User: An aspartate sits at the start of a strand, amid largely hydrophobic residues, in my target, a bacterial prolyl oligopeptidase family protein.

The target sequence is: MGGSSVLTLIVRHPYLFDGAFSMNGTANHLEYENYQDYIQKGFGGAKAEIPLEYKNRSAEYWPERIIMPLSLTGGGQDTAVPPQSIARLAHVLEKMKRKVLYIFREEVGHGTLYDDARTGLEFALGLEPKKENDPKNQP

The starting minibinder is: MSKKDKKRELRVLIFPDSNGEASVLFIRKNVSEEELEELLDLLMSFDFSKEEVSKAFETINLEEDDEDSYLESLKKISKFIEIFIKWLKKKK

Structure prediction before any mutation:
Amino acid sequence: MGGSSVLTLIVRHPYLFDGAFSMNGTANHLEYENYQDYIQKGFGGAKAEIPLEYKNRSAEYWPERIIMPLSLTGGGQDTAVPPQSIARLAHVLEKMKRKVLYIFREEVGHGTLYDDARTGLEFALGLEPKKENDPKNQP
Amino acid sequence: MSKKDKKRELRVLIFPDSNGEASVLFIRKNVSEEELEELLDLLMSFDFSKEEVSKAFETINLEEDDEDSYLESLKKISKFIEIFIKWLKKKK
Repeated sequence: MGGSSVLTLIVRHPYLFDGAFSMNGTANHLEYENYQDYIQKGFGGAKAEIPLEYKNRSAEYWPERIIMPLSLTGGGQDTAVPPQSIARLAHVLEKMKRKVLYIFREEVGHGTLYDDARTGLEFALGLEPKKENDPKNQP
Repeated sequence: MSKKDKKRELRVLIFPDSNGEASVLFIRKNVSEEELEELLDLLMSFDFSKEEVSKAFETINLEEDDEDSYLESLKKISKFIEIFIKWLKKKK
């Protein structure tokens, strides 16, 4: 709930926030099928009845609204909140040259490793100490 | 935002879960009280309780000269930061 809520809020109210850190959220509520009873209550109806409300809350469709530093974590073994939509969002944001950091761990489930949470929080605060030009394959 | 501005006010919106993980939003400086009320109403539509919403907004003053105020600020961020610090100590 929290990671997805962060993504929804930054695309709906981008001018209210100076940074965002989203753990294991979904960026696409049209794709997402878990916890629909809670989501229907929060969004005001079922996906089939109000699909536009689901789209408007799906950050993947509104990358231009993400104007603040955003860090995201995703787990490759996460079946509660699959990581595919945030992976797509991060890729688009990277091509748009936005301040985004996506931390993906193939072997992690629905959770975030300790060091990744620290890095993500520091990035969202604008305290990022690491180089923008570091090699992609650094161990 | 520079380290030279060490007495900066940070307003934080924290989304905790049951396992001590927390997603975080940092609120832009100079957001009006009316805009904050609109945000709070939106948060209520996400089925957060009134108590959760009222605790989600924390004002954190990073003050160099007062370690007790600094530690209190860390507590006000969330249990996430406390767990994170303890986890750092236990990694060895």

How do they meet?

Reply: The binder's second strand pairs with the target strand beginning at that aspartate, D18, and helices pack on either side. Every structure and binding outcome here is computed, and none is measured. Each variant is compared with the incumbent, the best design so far. Changed residues are the binder's, and the residues they touch are the target's.

User: Is the R28A and F48M variant a tighter or a looser binder?

Reply: Loop residue R28 forms a salt bridge with D18, packs against Y15 and hydrogen-bonds to the backbone of Y15 and L16. F48, in another loop, has no steady contact. The prediction is looser, with no reliable pose. Alanine cannot pair with D18, a plausible cause, though the changes are not separated.

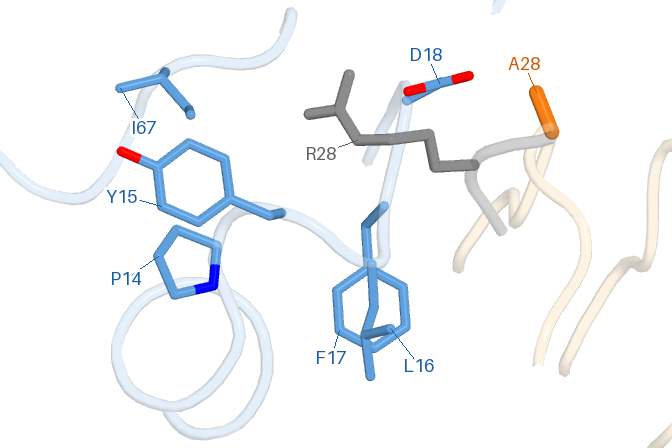
R28A beside target Y15, L16, F17 and D18, with the old side chain gray, the new one orange and target residues blue. Each close-up shows one of several predicted models, with close polar atoms joined by dashes; the description keeps to bonds found in a majority of the models.

User: Do L42D and S73K favour or disfavour binding?

Reply: L42, in the first helix, rests on L9, while S73, in the third, has no steady partner. The pair is predicted to favour binding strongly and becomes the incumbent. D42 forms a salt bridge with R12 and a hydrogen bond with H13, and K73 stays off the target. An acid probably suits this polar rim, although K73 may contribute indirectly.

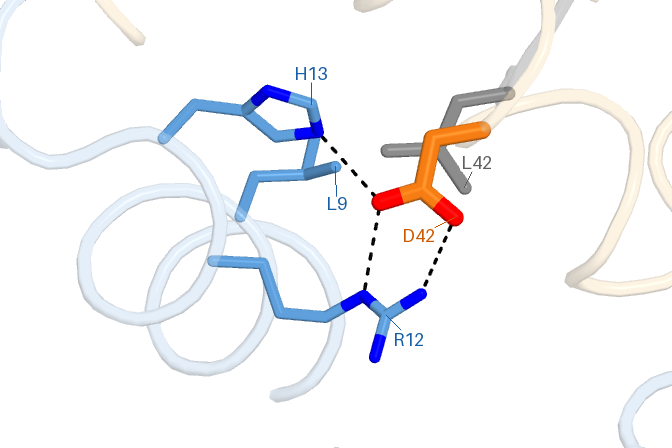
L42D with target L9, R12 and H13.

User: Is binding better after D17A and D42V, or not?

Reply: Binder D17, on the first strand, grazes M23, and D42 holds R12 and H13. Predicted binding is far worse. A17 still grazes M23, but V42 touches only L9. Losing the polar bonds is the likelier cause.

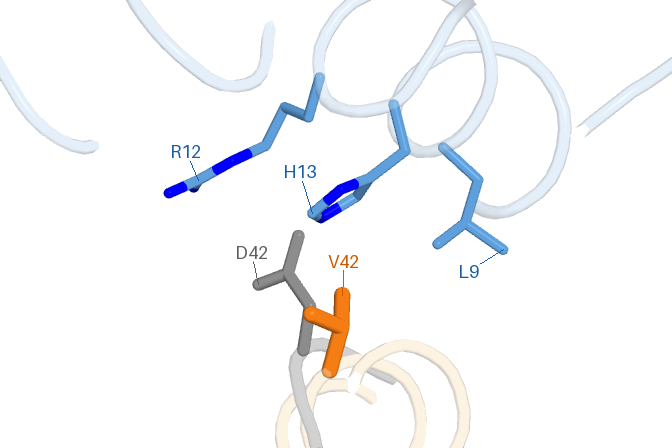
D42V with target L9, R12 and H13.

User: Is R28V alone tighter or looser?

Reply: In the incumbent, R28 lies against D18 and bonds to the backbone of Y15 and L16. The variant is predicted to be much looser, and no dependable pose emerges. Arginine's reach and hydrogen-bond donors, which valine and alanine both lack, seem to anchor this loop.

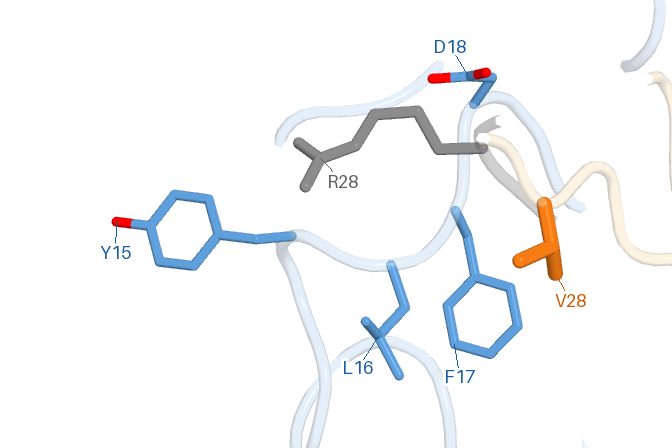
R28V with target Y15, L16, F17 and D18.

User: Does R28V combined with K90H favour binding?

Reply: Besides that same arginine, this replaces K90, which brushes L127 from the fourth helix. It strongly disfavours modelled binding, again without a trustworthy pose. R28V does that alone, so we learn only that H90 offers no rescue.

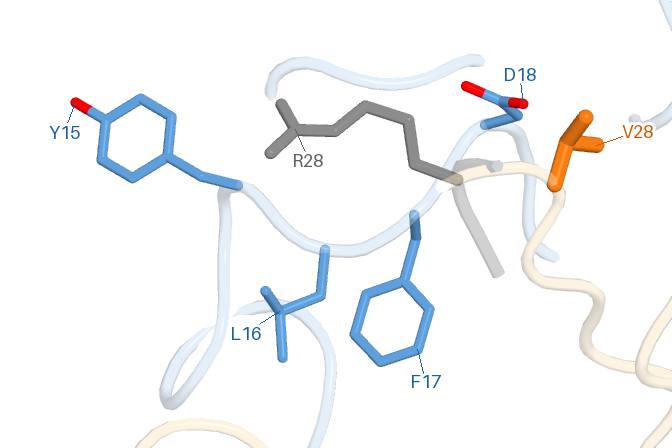
R28V with target Y15 through D18, the variant laid onto the earlier design's pose.

User: Is binding better after D42E and F84I?

Reply: D42 engages R12 and H13, and F84, in the fourth helix, covers L121 and L125. Predicted binding is about unchanged, so the incumbent stays. E42 keeps the salt bridge and hydrogen bond, suggesting that either acid serves. I84 only skims L121, at no evident net cost.

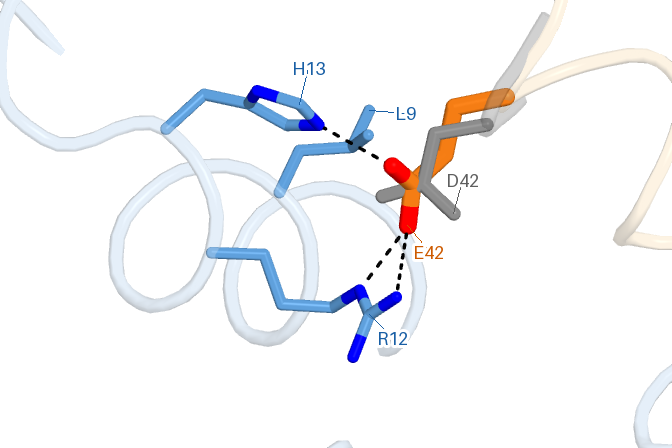
D42E with target L9, R12 and H13.

User: Are L39I and F46M together tighter or looser?

Reply: Both are in the first helix, where L39 contacts L9, H13, L16 and F17, and F46 contacts T8, L9 and F43. The prediction is tighter, and both changes carry forward. I39 keeps the same partners, while M46 trades F43 for S5. Binder L43 now reaches L9, and binder F48 reaches S5. Flexible methionine may let the helix settle closer, but neither change is isolated.

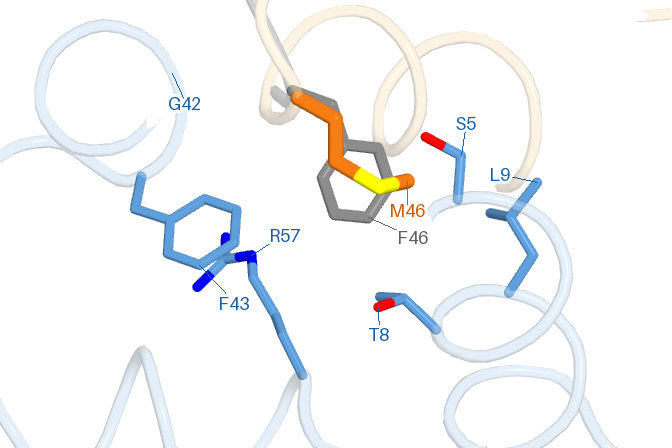
F46M with target S5, T8, L9, G42, F43 and R57.

User: Do N19M and I27Q favour or disfavour binding?

Reply: N19, in a loop, lightly touches H110 and G111, and I27, on the pairing strand, sits against F17. The pair is predicted to disfavour binding heavily, leaving no convincing pose. A polar amide may fit poorly against that aromatic ring, or M19 may disturb the turn between the strands.

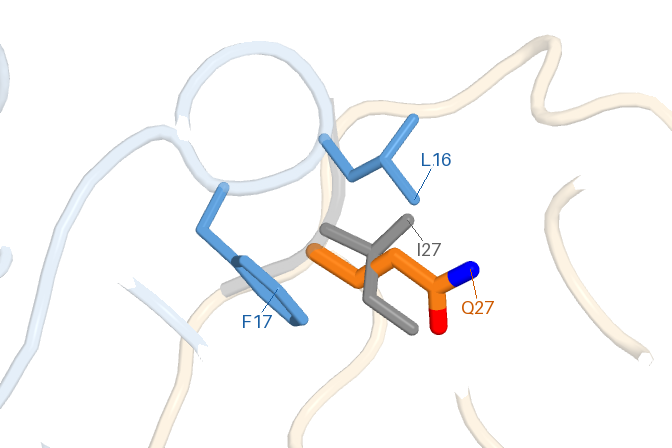
I27Q with target L16 and F17.

User: Is binding better after I27M and F80W?

Reply: I27 meets F17, and F80, in the fourth helix, lies across Y114, A117, R118 and L121. Predicted binding is worse. M27 still meets F17, but W80 has no steady contact. The larger ring may not fit against that target helix, though M27 could share the blame.

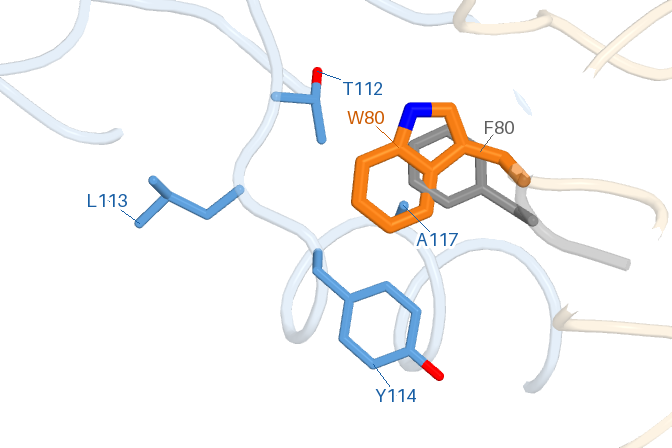
F80W with target T112, L113, Y114 and A117, the old binder laid onto the new pose.

User: Is the F26H and F48M variant tighter or looser?

Reply: F26 pairs its backbone with D18 and G19 and sets its ring against L121, A124 and L125. F48 touches S5. The variant is expected to be looser. H26 keeps the backbone bonds but loses L121 and A124, and M48 leaves S5. Histidine is probably too polar for this hydrophobic patch, but either loss could matter.

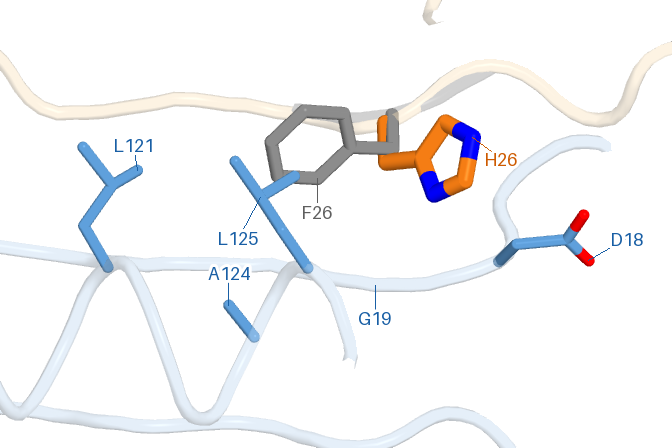
F26H with target D18, G19, L121, A124 and L125.

User: Does L43I favour or disfavour binding?

Reply: L43 packs against L9 from the first helix. The change disfavours binding in the prediction. I43 still touches L9, but binder I39 no longer does, and other contacts shift. Branching next to the backbone may unsettle the helix's packing.

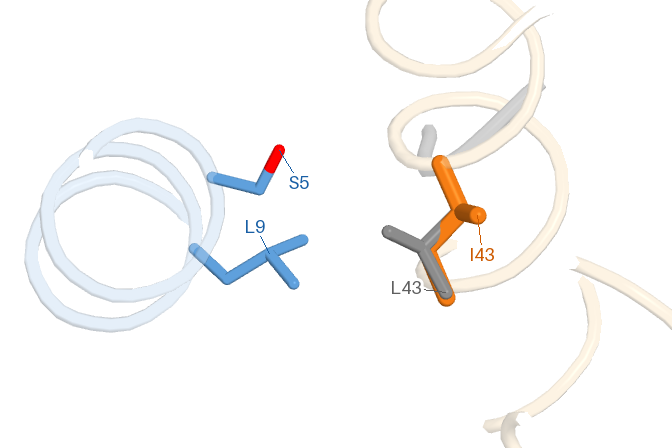
L43I with target S5 and L9.

User: Is binding better after A22K and F80L?

Reply: A22, on the pairing strand, grazes F21 and M23, while F80 spans Y114, A117, R118 and L121. It is predicted to be worse. K22 makes the same faint contacts, and L80 has no lasting ones. Leucine may fall short of that surface, although lysine's effect is not separated out.

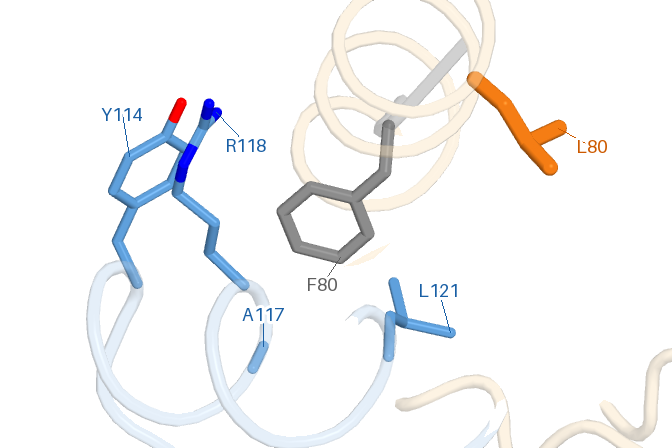
F80L with target Y114, A117, R118 and L121.

User: Is D47G tighter or looser?

Reply: D47, in the loop after the first helix, brushes Y38, K41 and G42. The variant is predicted to be tighter and becomes the incumbent. G47 only skims G42, and a few contacts vanish elsewhere, so contacts don't explain the gain. Glycine may let the loop turn more comfortably.

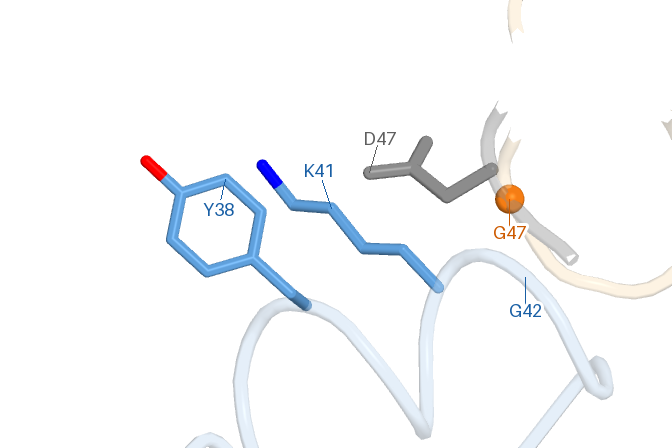
D47G with target Y38, K41 and G42.

User: Do I77V and I81L favour binding?

Reply: I77 and I81, in the third and fourth helices, have no steady target contact in the incumbent. The pair is predicted neither to help nor to hurt, and is not kept. V77 stays clear and L81 just reaches L121, so these conservative swaps probably alter little.

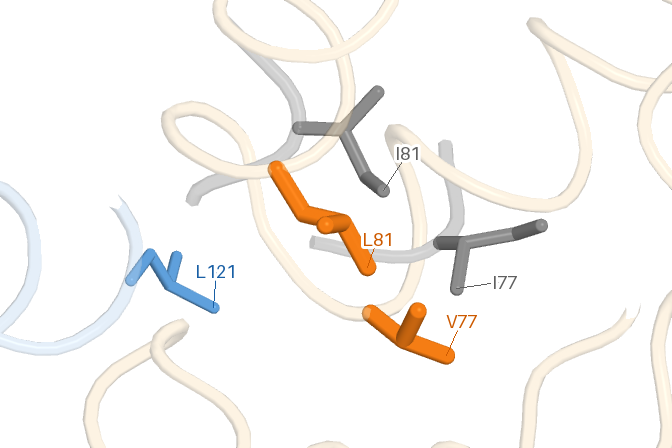
I81L and I77V with target L121.

User: Is binding better after L25I and F80H?

Reply: L25, on the pairing strand, nestles among V6, L9, F17 and A20. F80 now touches only L121. Modelled binding is about the same, so the incumbent stands. I25 exchanges A20 for I10, staying in hydrophobic surroundings, and H80 has no steady contact. F80 may have less to lose in this incumbent, or I25 may compensate.

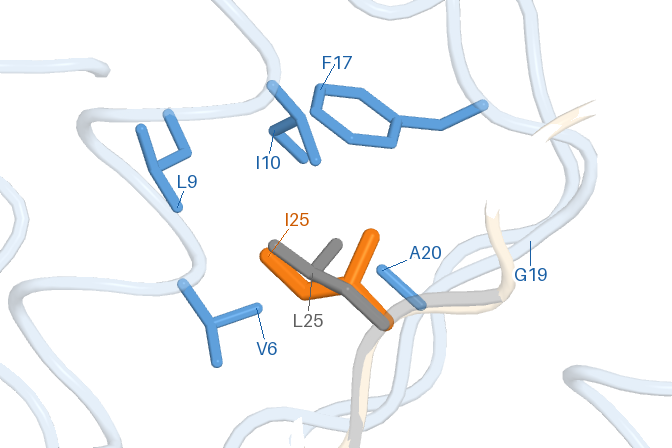
L25I with target V6, L9, I10, F17, G19 and A20.

User: Is I77V alone tighter or looser?

Reply: I77 has no steady hold on the target. Predicted affinity roughly matches the incumbent's, which stays. V77 also makes no steady contact, so trimming a methyl group here likely leaves the interface alone.

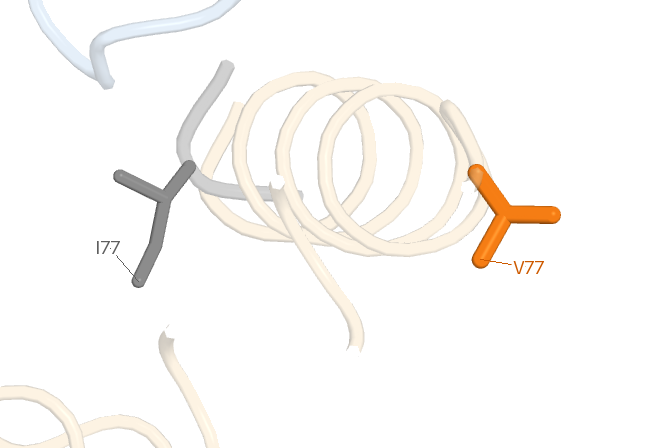
I77V, the old binder laid onto the new pose, with no target residue close enough to draw.

User: Which design is best overall, and what does this target want?

Reply: The best carries L39I, L42D, F46M, D47G and S73K. It has a confidently modelled interface and is predicted to bind far better than the start.

Its sequence is: MSKKDKKRELRVLIFPDSNGEASVLFIRKNVSEEELEEILDDLMSMGFSKEEVSKAFETINLEEDDEDSYLEKLKKISKFIEIFIKWLKKKK

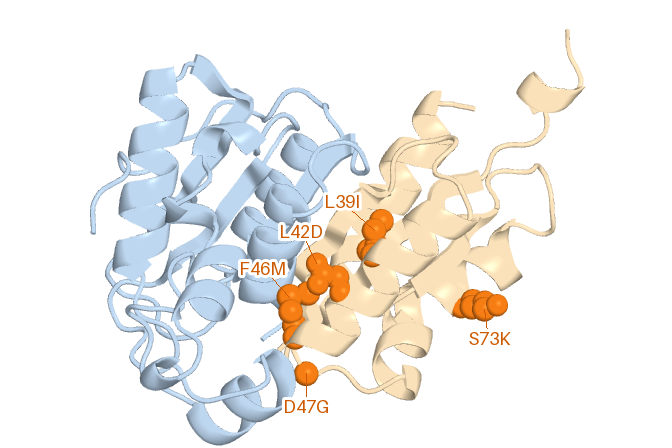
The final complex, target pale blue and binder pale orange, with side chains that differ from the start as orange spheres.

The predictions favour a binder strand paired with the target's D18 to F21, flanked by hydrophobic side chains: leucine or isoleucine at binder 25, phenylalanine at 26 against target L121, A124 and L125, and isoleucine at 27 against target F17. They favour arginine at binder 28 for target D18 and its neighbouring backbone, and an acid at binder 42 for target R12 and H13. Around target L9, they prefer the binder's I39, L43 and M46, followed by G47.

In the binder, they argue against short nonpolar residues at 28 or 42, isoleucine at 43, polar residues at 26 or 27, and tryptophan or leucine at 80. Of these warnings, only those against valine at 28 and isoleucine at 43 rest on single changes.